The binder covers a patch near the C-terminus of the phosphohistidine phosphatase SixA from Myxococcales, made up of a β-strand and the loops and helices beside it. All structures and binding outcomes here come from computation, not from experiment.

Target sequence: MELYVVRHAMAVEHGSRARDSERPLSEDGRKRMHQATKAFDTLGVAVDGILTSPYRRARETAELAAETLGIPDRIEDLSALAPGGSARAIAQALRQRCDESHRVMIVGHEPELGSLIGLLVCGDESAGFRMKKGGLSKLVIDDLRLERCAVLEWHLWPRHLLRMG

Starting binder sequence: SNLYGIDLHELSRRGDEVITEEGARVRFERLSPDLVRATVVDERRGEAYEVEIDLRERIIEAFMRLR

A model of the two together, with the target as the first chain:
């Protein structure tokens, strides 16, 4: 299994009358995410589908990624990726939805994604992996056992992605 | 086993190479006051990688496996 981990891009400011789950990407967030996806070819990113948090900012990020990847109709919601979940819940949901032949991108939120990388790679949710908005990581997993089962291929902030595009 | 805290901060300032308890060779480069790049070669496990670590916040900002 190849797992690509994405933190949603920058969204409009919090504190409006709208619900947090309905906050869209900002214009800058969309532009920067589009620029980040230019690194996909250099990094060899190829997926069979995208699983996203149902929150609007995550789904819009997934749509931008899918457009670059040429798979606009391969996006599905995964509720475990919503804010307030856990790394273990995400790992369990992936184990149920995916097998060792899948190439999957997930789009979610901090702190859950950093915790997930730490859990899967190190067995330690506090390992110190942190994702920036629009950041990207690749894990390789032979058997998704919920912890200490992944090899980290790369973990990149947007500043590193820009050097590739 | 990683070298964290003051030890990593001091080693990166000097530009020294160290051998970890598990036998990996680690070379440090300071990128900014609190940011270091470690290049790790672990011949016993067949691994080589580069990692950027913020020493104050104890976070990993980048990782790239070398081939």
């Amino acid at each position: 299994m190849e797992l690509y981990v994405v933190r949603h891009a920058m969204a409009v400011e919090h504190g409006s009358r709208a619900r947090d789950s309905e906050r869209p990407l900002s214009e800058d967030g969309r532009k920067r995410m589009h620029q980040a996806t230019k690194a996909f070819d250099t990094l060899g990113v190829a997926v069979d589908g995208i699983l996203t948090s149902p929150y609007r900012r995550a789904r819009e990020t997934a749509e931008l990624a899918a457009e670059t990847l040429g798979i606009p109709d391969r996006i599905e919601d995964l509720s475990a990726l919503a804010p307030g979940g856990s790394a273990r819940a995400i790992a369990q949901a992936l184990r149920q939805r995916c097998d060792e032949s899948h190439r999957v991108m997930i789009v979610g939120h901090e702190p859950e994604l950093g915790s997930l990388i730490g859990l899967l790679v190190c067995g330690d949710e506090s390992a110190g992996f942190r994702m920036k908005k629009g950041g990207l990581s690749k894990l390789v997993i032979d058997d998704l056992r919920l912890e200490r089962c992944a090899v980290l291929e790369w973990h990149l902030w947007p500043r590193h992605l820009l050097r590739m595009g | 086993s990683n070298l964290y805290g003051i030890d990593l901060h001091e080693l990166s300032r000097r530009g020294d190479e160290v051998i970890t308890e598990e036998g990996a060779r680690v070379r440090f480069e300071r990128l900014s006051p609190d940011l270091v790049r470690a290049t790790v070669v672990d011949e016993r496990r067949g691994e080589a990688y580069e990692v950027e670590i913020d020493l104050r916040e104890r976070i990993i900002e980048a990782f790239m496996r070398l081939r």

The binder's fifth strand, which includes I59 through R65, lies along the target and pairs its backbone with target E153 and H155. Residues numbered up to 67 below are the binder's, and those above 120 are the target's. Each round edits the current lead, initially the starting design, and is compared with it.

Problem: What does R67E, a charge reversal at the end of the binder's fifth strand, do?

Solution: Predicted binding is essentially unchanged. Neither arginine nor glutamate makes a steady target contact here, which probably explains why the charge matters so little. The starting design remains the lead.

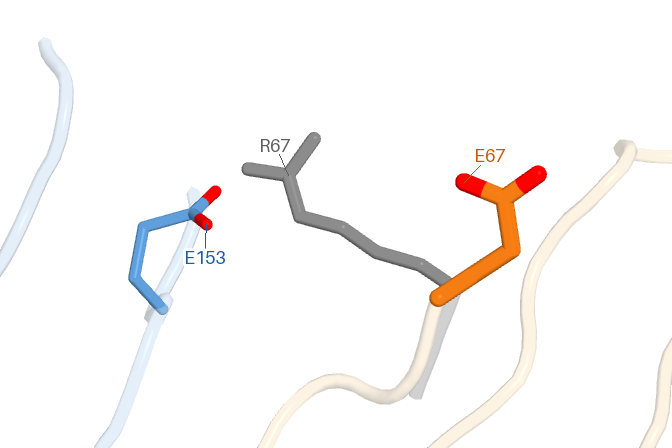
R67E near target E153, with the old side chain in gray, the new one in orange and the target in blue. Only one of the repeated predictions is pictured each time, with dashes for its possible hydrogen bonds; the text counts only contacts that most of the models share.

Problem: How does L35F/I60L, in the third and fifth strands, compare?

Solution: It scores below the current lead, with no reliable bound arrangement. L35 only grazes target R159, whereas I60 packs against F129 and makes backbone hydrogen bonds with G128 and H155. Moving the side-chain branch at 60 may disturb that fit, but the two edits cannot be separated.

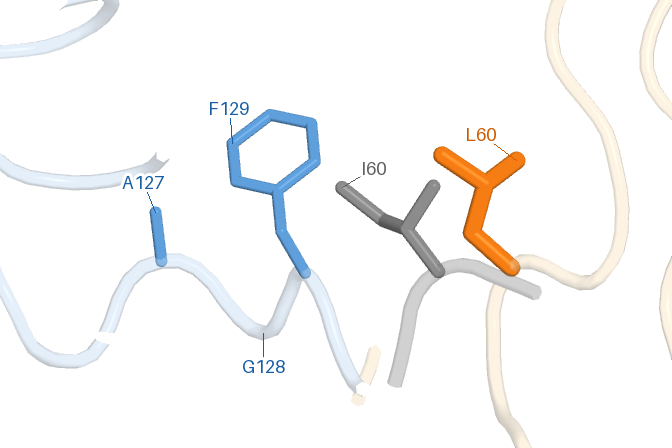
I60L with target A127, G128 and F129.

Problem: What follows from R58E/I59L, at adjacent positions in the fifth strand?

Solution: Predicted affinity is lower, and the binder's placement becomes uncertain. In the lead, R58 just brushes target G128, while I59 rests against R130 and W157. Either the reversed charge or the reshaped hydrophobic side chain could be responsible.

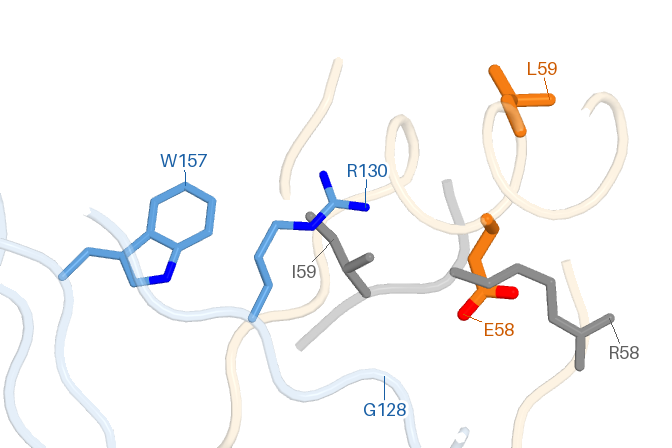
R58E/I59L laid onto the earlier design's pose, with target G128, R130 and W157.

Problem: E61M replaces an acid in the fifth strand with a flexible nonpolar side chain. What is the effect?

Solution: Predicted binding is greatly improved. Methionine keeps the backbone hydrogen bond and packing with target W157 but gives up glutamate's salt bridge to R159. Elsewhere, binder L3 gains packing on F129, and binder R65 gains packing on V151 while losing its salt bridge to E153. A nonpolar neighbor plausibly suits the tryptophan ring well enough to outweigh the lost charge pairs. E61M is carried forward.

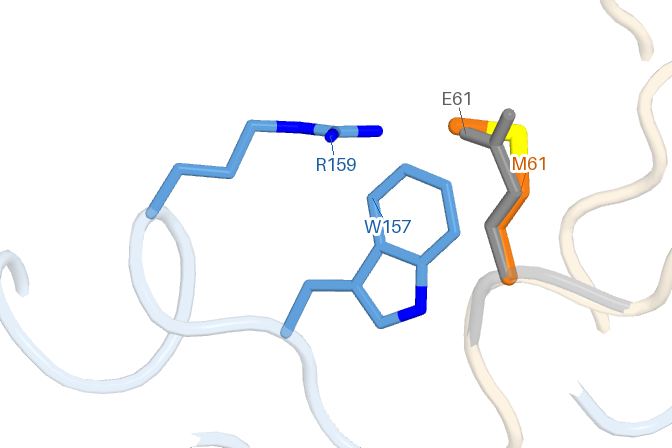
E61M with target W157 and R159.

Problem: How does E17L/I59T, in the first and fifth strands, fare?

Solution: The pair scores below the current lead. Position 17 has no steady target contact in either form. The smaller, polar T59 still packs on target R130 but loses W157, a likely cost, although this edit is not tested alone. Added salt bridges from binder E57 to R130 and binder R65 to E153 do not make up the difference.

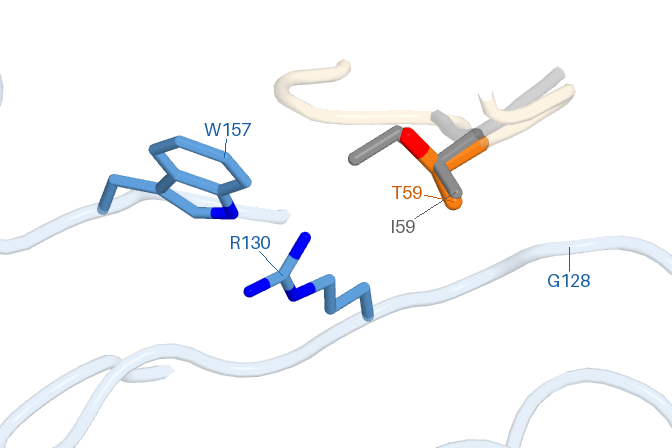
I59T with target G128, R130 and W157.

Problem: What happens with Y4F/F63N, which alters an N-terminal loop and the fifth strand?

Solution: Predicted affinity is far lower, and no dependable pose emerges. In the lead, Y4 packs on target V121, and F63 lies against L152 and E153 while pairing its backbone with H155. Trading that ring for a small polar amide could remove important packing, but the loss of the Y4 hydroxyl may also contribute.

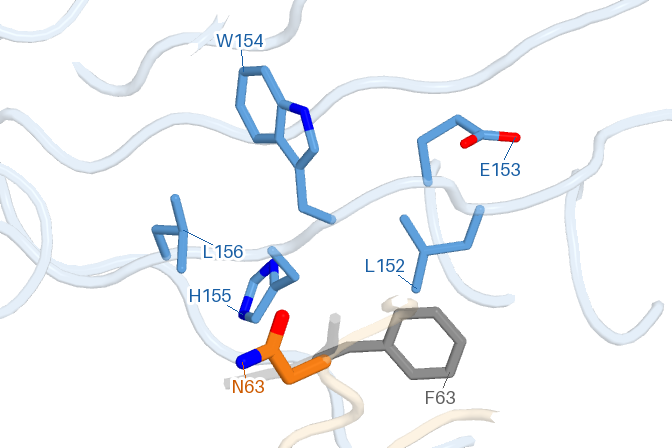
F63N laid onto the earlier design's pose, with target L152 through L156.

Problem: Where does F63V, a small hydrophobic residue favored in strands, leave the design?

Solution: It scores far below the current lead, and its position on the target is unresolved. This single edit shows that position 63 matters in its own right. Valine is probably too short to replace the ring against target L152 and E153.

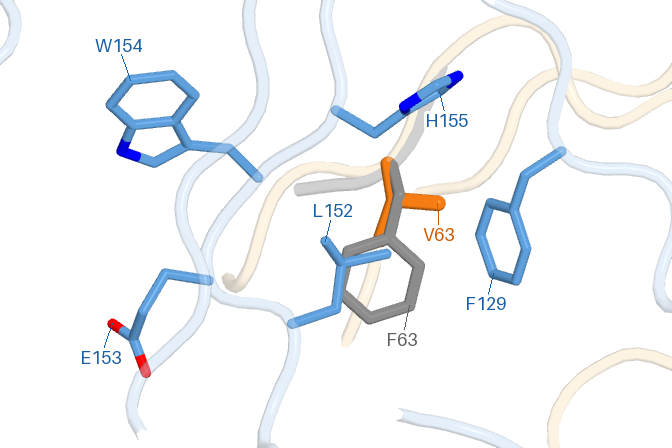
F63V with target F129 and L152 through H155.

Problem: S1K/M61K puts lysines at the N-terminus and in the fifth strand. What results?

Solution: Predicted binding is reduced. Position 1 merely exchanges a faint contact with target A127 for one with D124. K61 retains the hydrogen bond and packing with W157 but brings a positive charge close to R159. Repulsion is a reasonable explanation, though the edits come together.

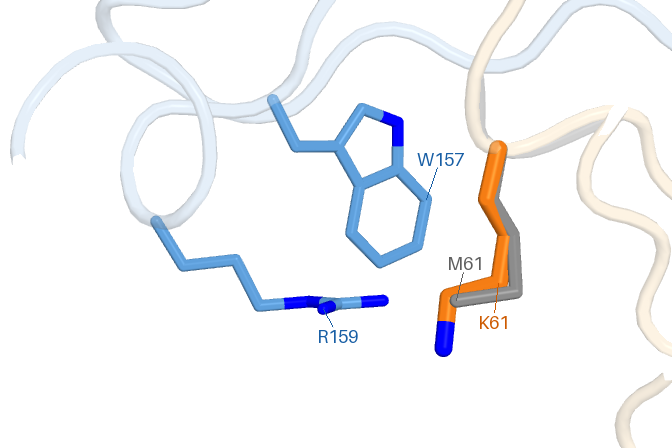
M61K with target W157 and R159.

Problem: How does F63L, with a larger aliphatic side chain than valine, compare with the current lead?

Solution: Its predicted affinity is much lower. Leucine keeps the packing on target L152 and the backbone bond with H155, but no longer packs on E153. Binder R65 regains its salt bridge to E153 and loses its hydrogen bond to the L152 backbone. Hydrophobicity alone seems insufficient without the ring's broad, flat face.

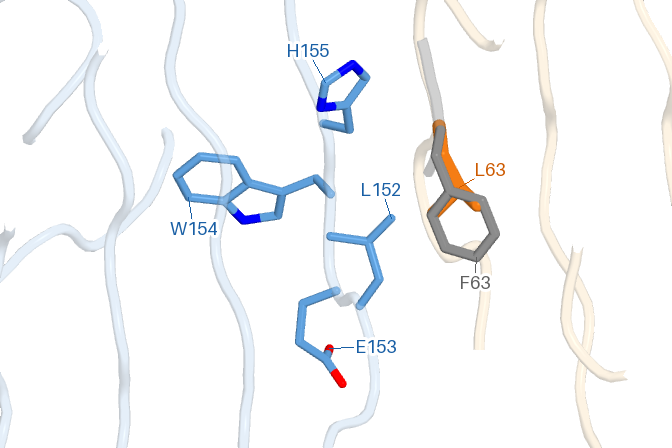
F63L with target L152, E153, W154 and H155.

Problem: What does I59V, the removal of one carbon from the side chain, do?

Solution: The variant scores below the current lead. Valine still packs on target R130 and W157, and binder E57 adds a salt bridge to R130, so the contacts do not explain the drop. Isoleucine may simply fill the space more snugly.

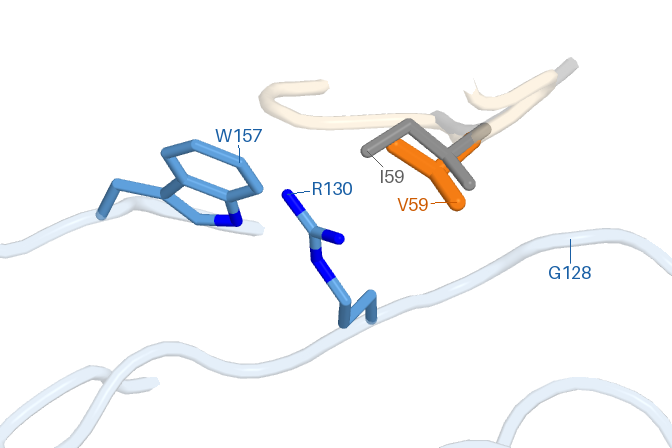
I59V with target G128, R130 and W157.

Problem: L35E introduces an acid into the third strand. How does the design respond?

Solution: Predicted affinity is higher. L35 has no steady target contact in the current lead, whereas E35 forms a salt bridge with target R159. The arginine thus gains an acidic partner while M61 stays against W157, which likely accounts for the gain. L35E joins E61M in the lead.

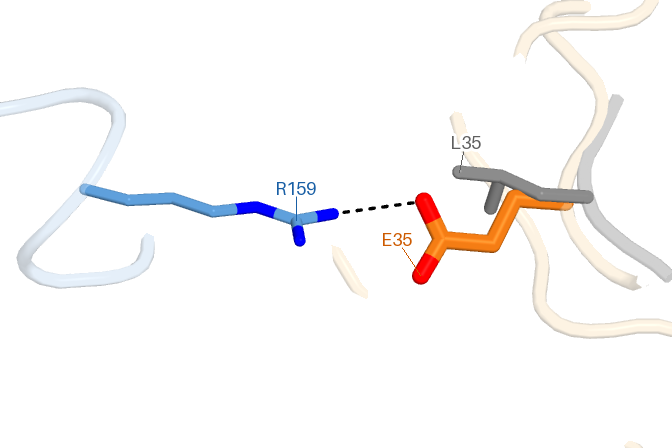
L35E with target R159.

Problem: What is the effect of F63Q, which puts a long polar side chain in the fifth strand?

Solution: Predicted binding is sharply reduced. Like leucine, glutamine keeps the contacts with target L152 and H155 but loses the packing on E153. Binder L3 also loses its packing on F129, and binder R65 its hydrogen bond to the L152 backbone. The ring appears to support neighboring contacts as well as its own.

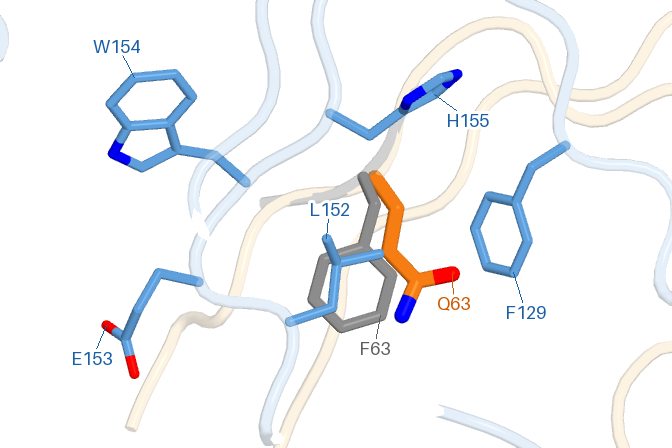
F63Q with target F129 and L152 through H155.

Problem: How does I60W, a much bulkier residue in the same strand, fare?

Solution: It scores well below the current lead, by a large margin, and cannot be placed reliably. In the lead, I60 packs on target G128 and F129 and makes backbone hydrogen bonds with G128 and R130. An indole ring probably cannot fit where the two backbones run so close.

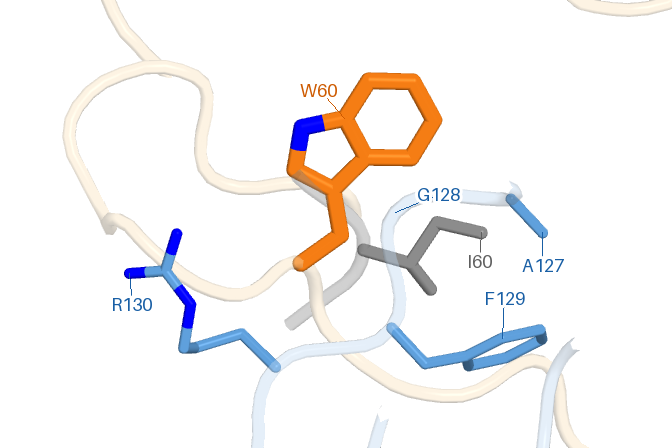
I60W laid onto the earlier design's pose, with target A127 through R130.

Problem: What comes of M61L/F63I, which gives the fifth strand two branched aliphatic residues?

Solution: Predicted affinity is far lower, with no trustworthy bound structure. The edits alter both the methionine against target W157 and the ring against L152 and E153. Given the single edits at 63, losing phenylalanine could be enough, so leucine at 61 cannot be judged.

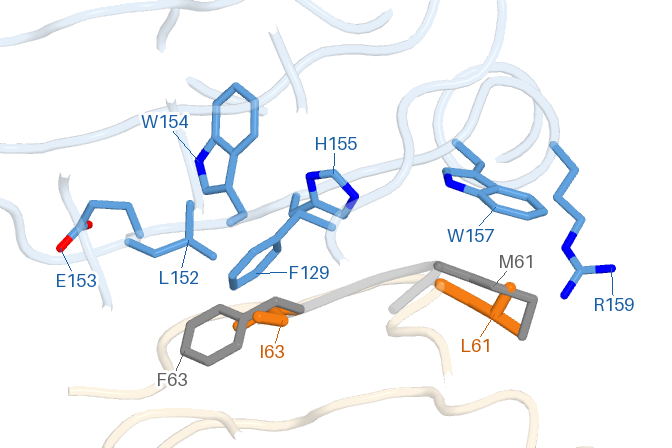
M61L/F63I with target residues including L152, E153, W157 and R159.

Problem: How does Y4F/R65M, in the N-terminal loop and the fifth strand, compare?

Solution: Predicted binding is greatly reduced, and the pose is uncertain. In the lead, Y4 packs on target V121, while R65 packs on E153, pairs with its backbone and hydrogen-bonds to the L152 backbone. Both edits remove side-chain hydrogen-bond donors. Y4F appears in two poorly scoring pairs but never alone, so its share is unknown.

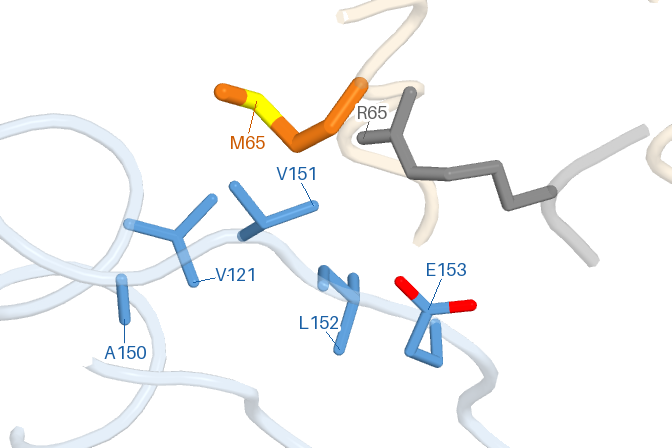
R65M laid onto the earlier design's pose, with target V121 and A150 through E153.

Problem: What does H9Y/I19T, in the first helix and first strand, do?

Solution: It scores above the current lead. Neither position has a steady target contact before or after, and binder L3 loses its packing on F129, so the contacts leave the gain unexplained. An effect on the binder's own fold is possible. Both edits are carried forward.

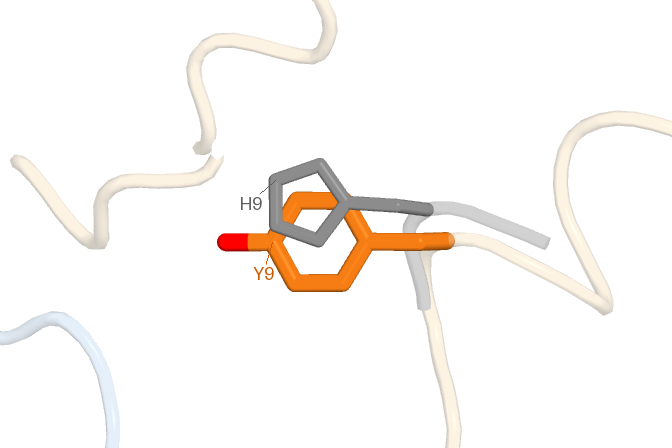
H9Y, with no target residue close enough to be drawn.

The best design overall carries H9Y/I19T/L35E/E61M. It scores far above the starting design, and its interface is predicted with confidence.

Final binder sequence: SNLYGIDLYELSRRGDEVTTEEGARVRFERLSPDEVRATVVDERRGEAYEVEIDLRERIIMAFMRLR

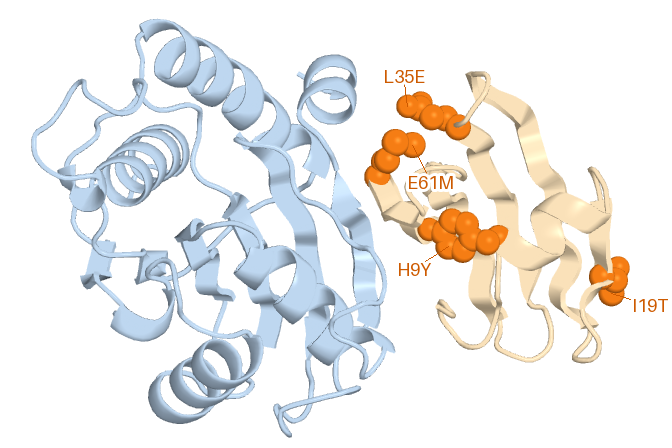
The final complex, with the target in pale blue, the binder in pale orange and the side chains changed from the start as orange spheres.

On this target, the predictions favor a binder strand that pairs its backbone with G128, R130, E153 and H155 and presents closely fitting, mostly nonpolar side chains. Position 63 wants phenylalanine against L152 and E153, since every replacement tried gives much lower predicted affinity. Isoleucine is preferred at 59, against R130 and W157, and at 60, against G128 and F129. Methionine at 61 suits W157, while glutamate at 35 supplies a partner for R159.

Binder Y4, on V121, and R65, on E153, are worth retaining. Both hydrogen-bond to the L152 backbone in the final model, though neither is edited alone. The untested E52 and A62 contact H160, and M64 packs on W154 and L156.

The predictions argue against losing the ring at 63, shrinking 59, adding bulk at 60 and, more tentatively, placing positive charge near R159. Added salt bridges do not rescue the variants that lose packing, so close fit along the strand appears to come first.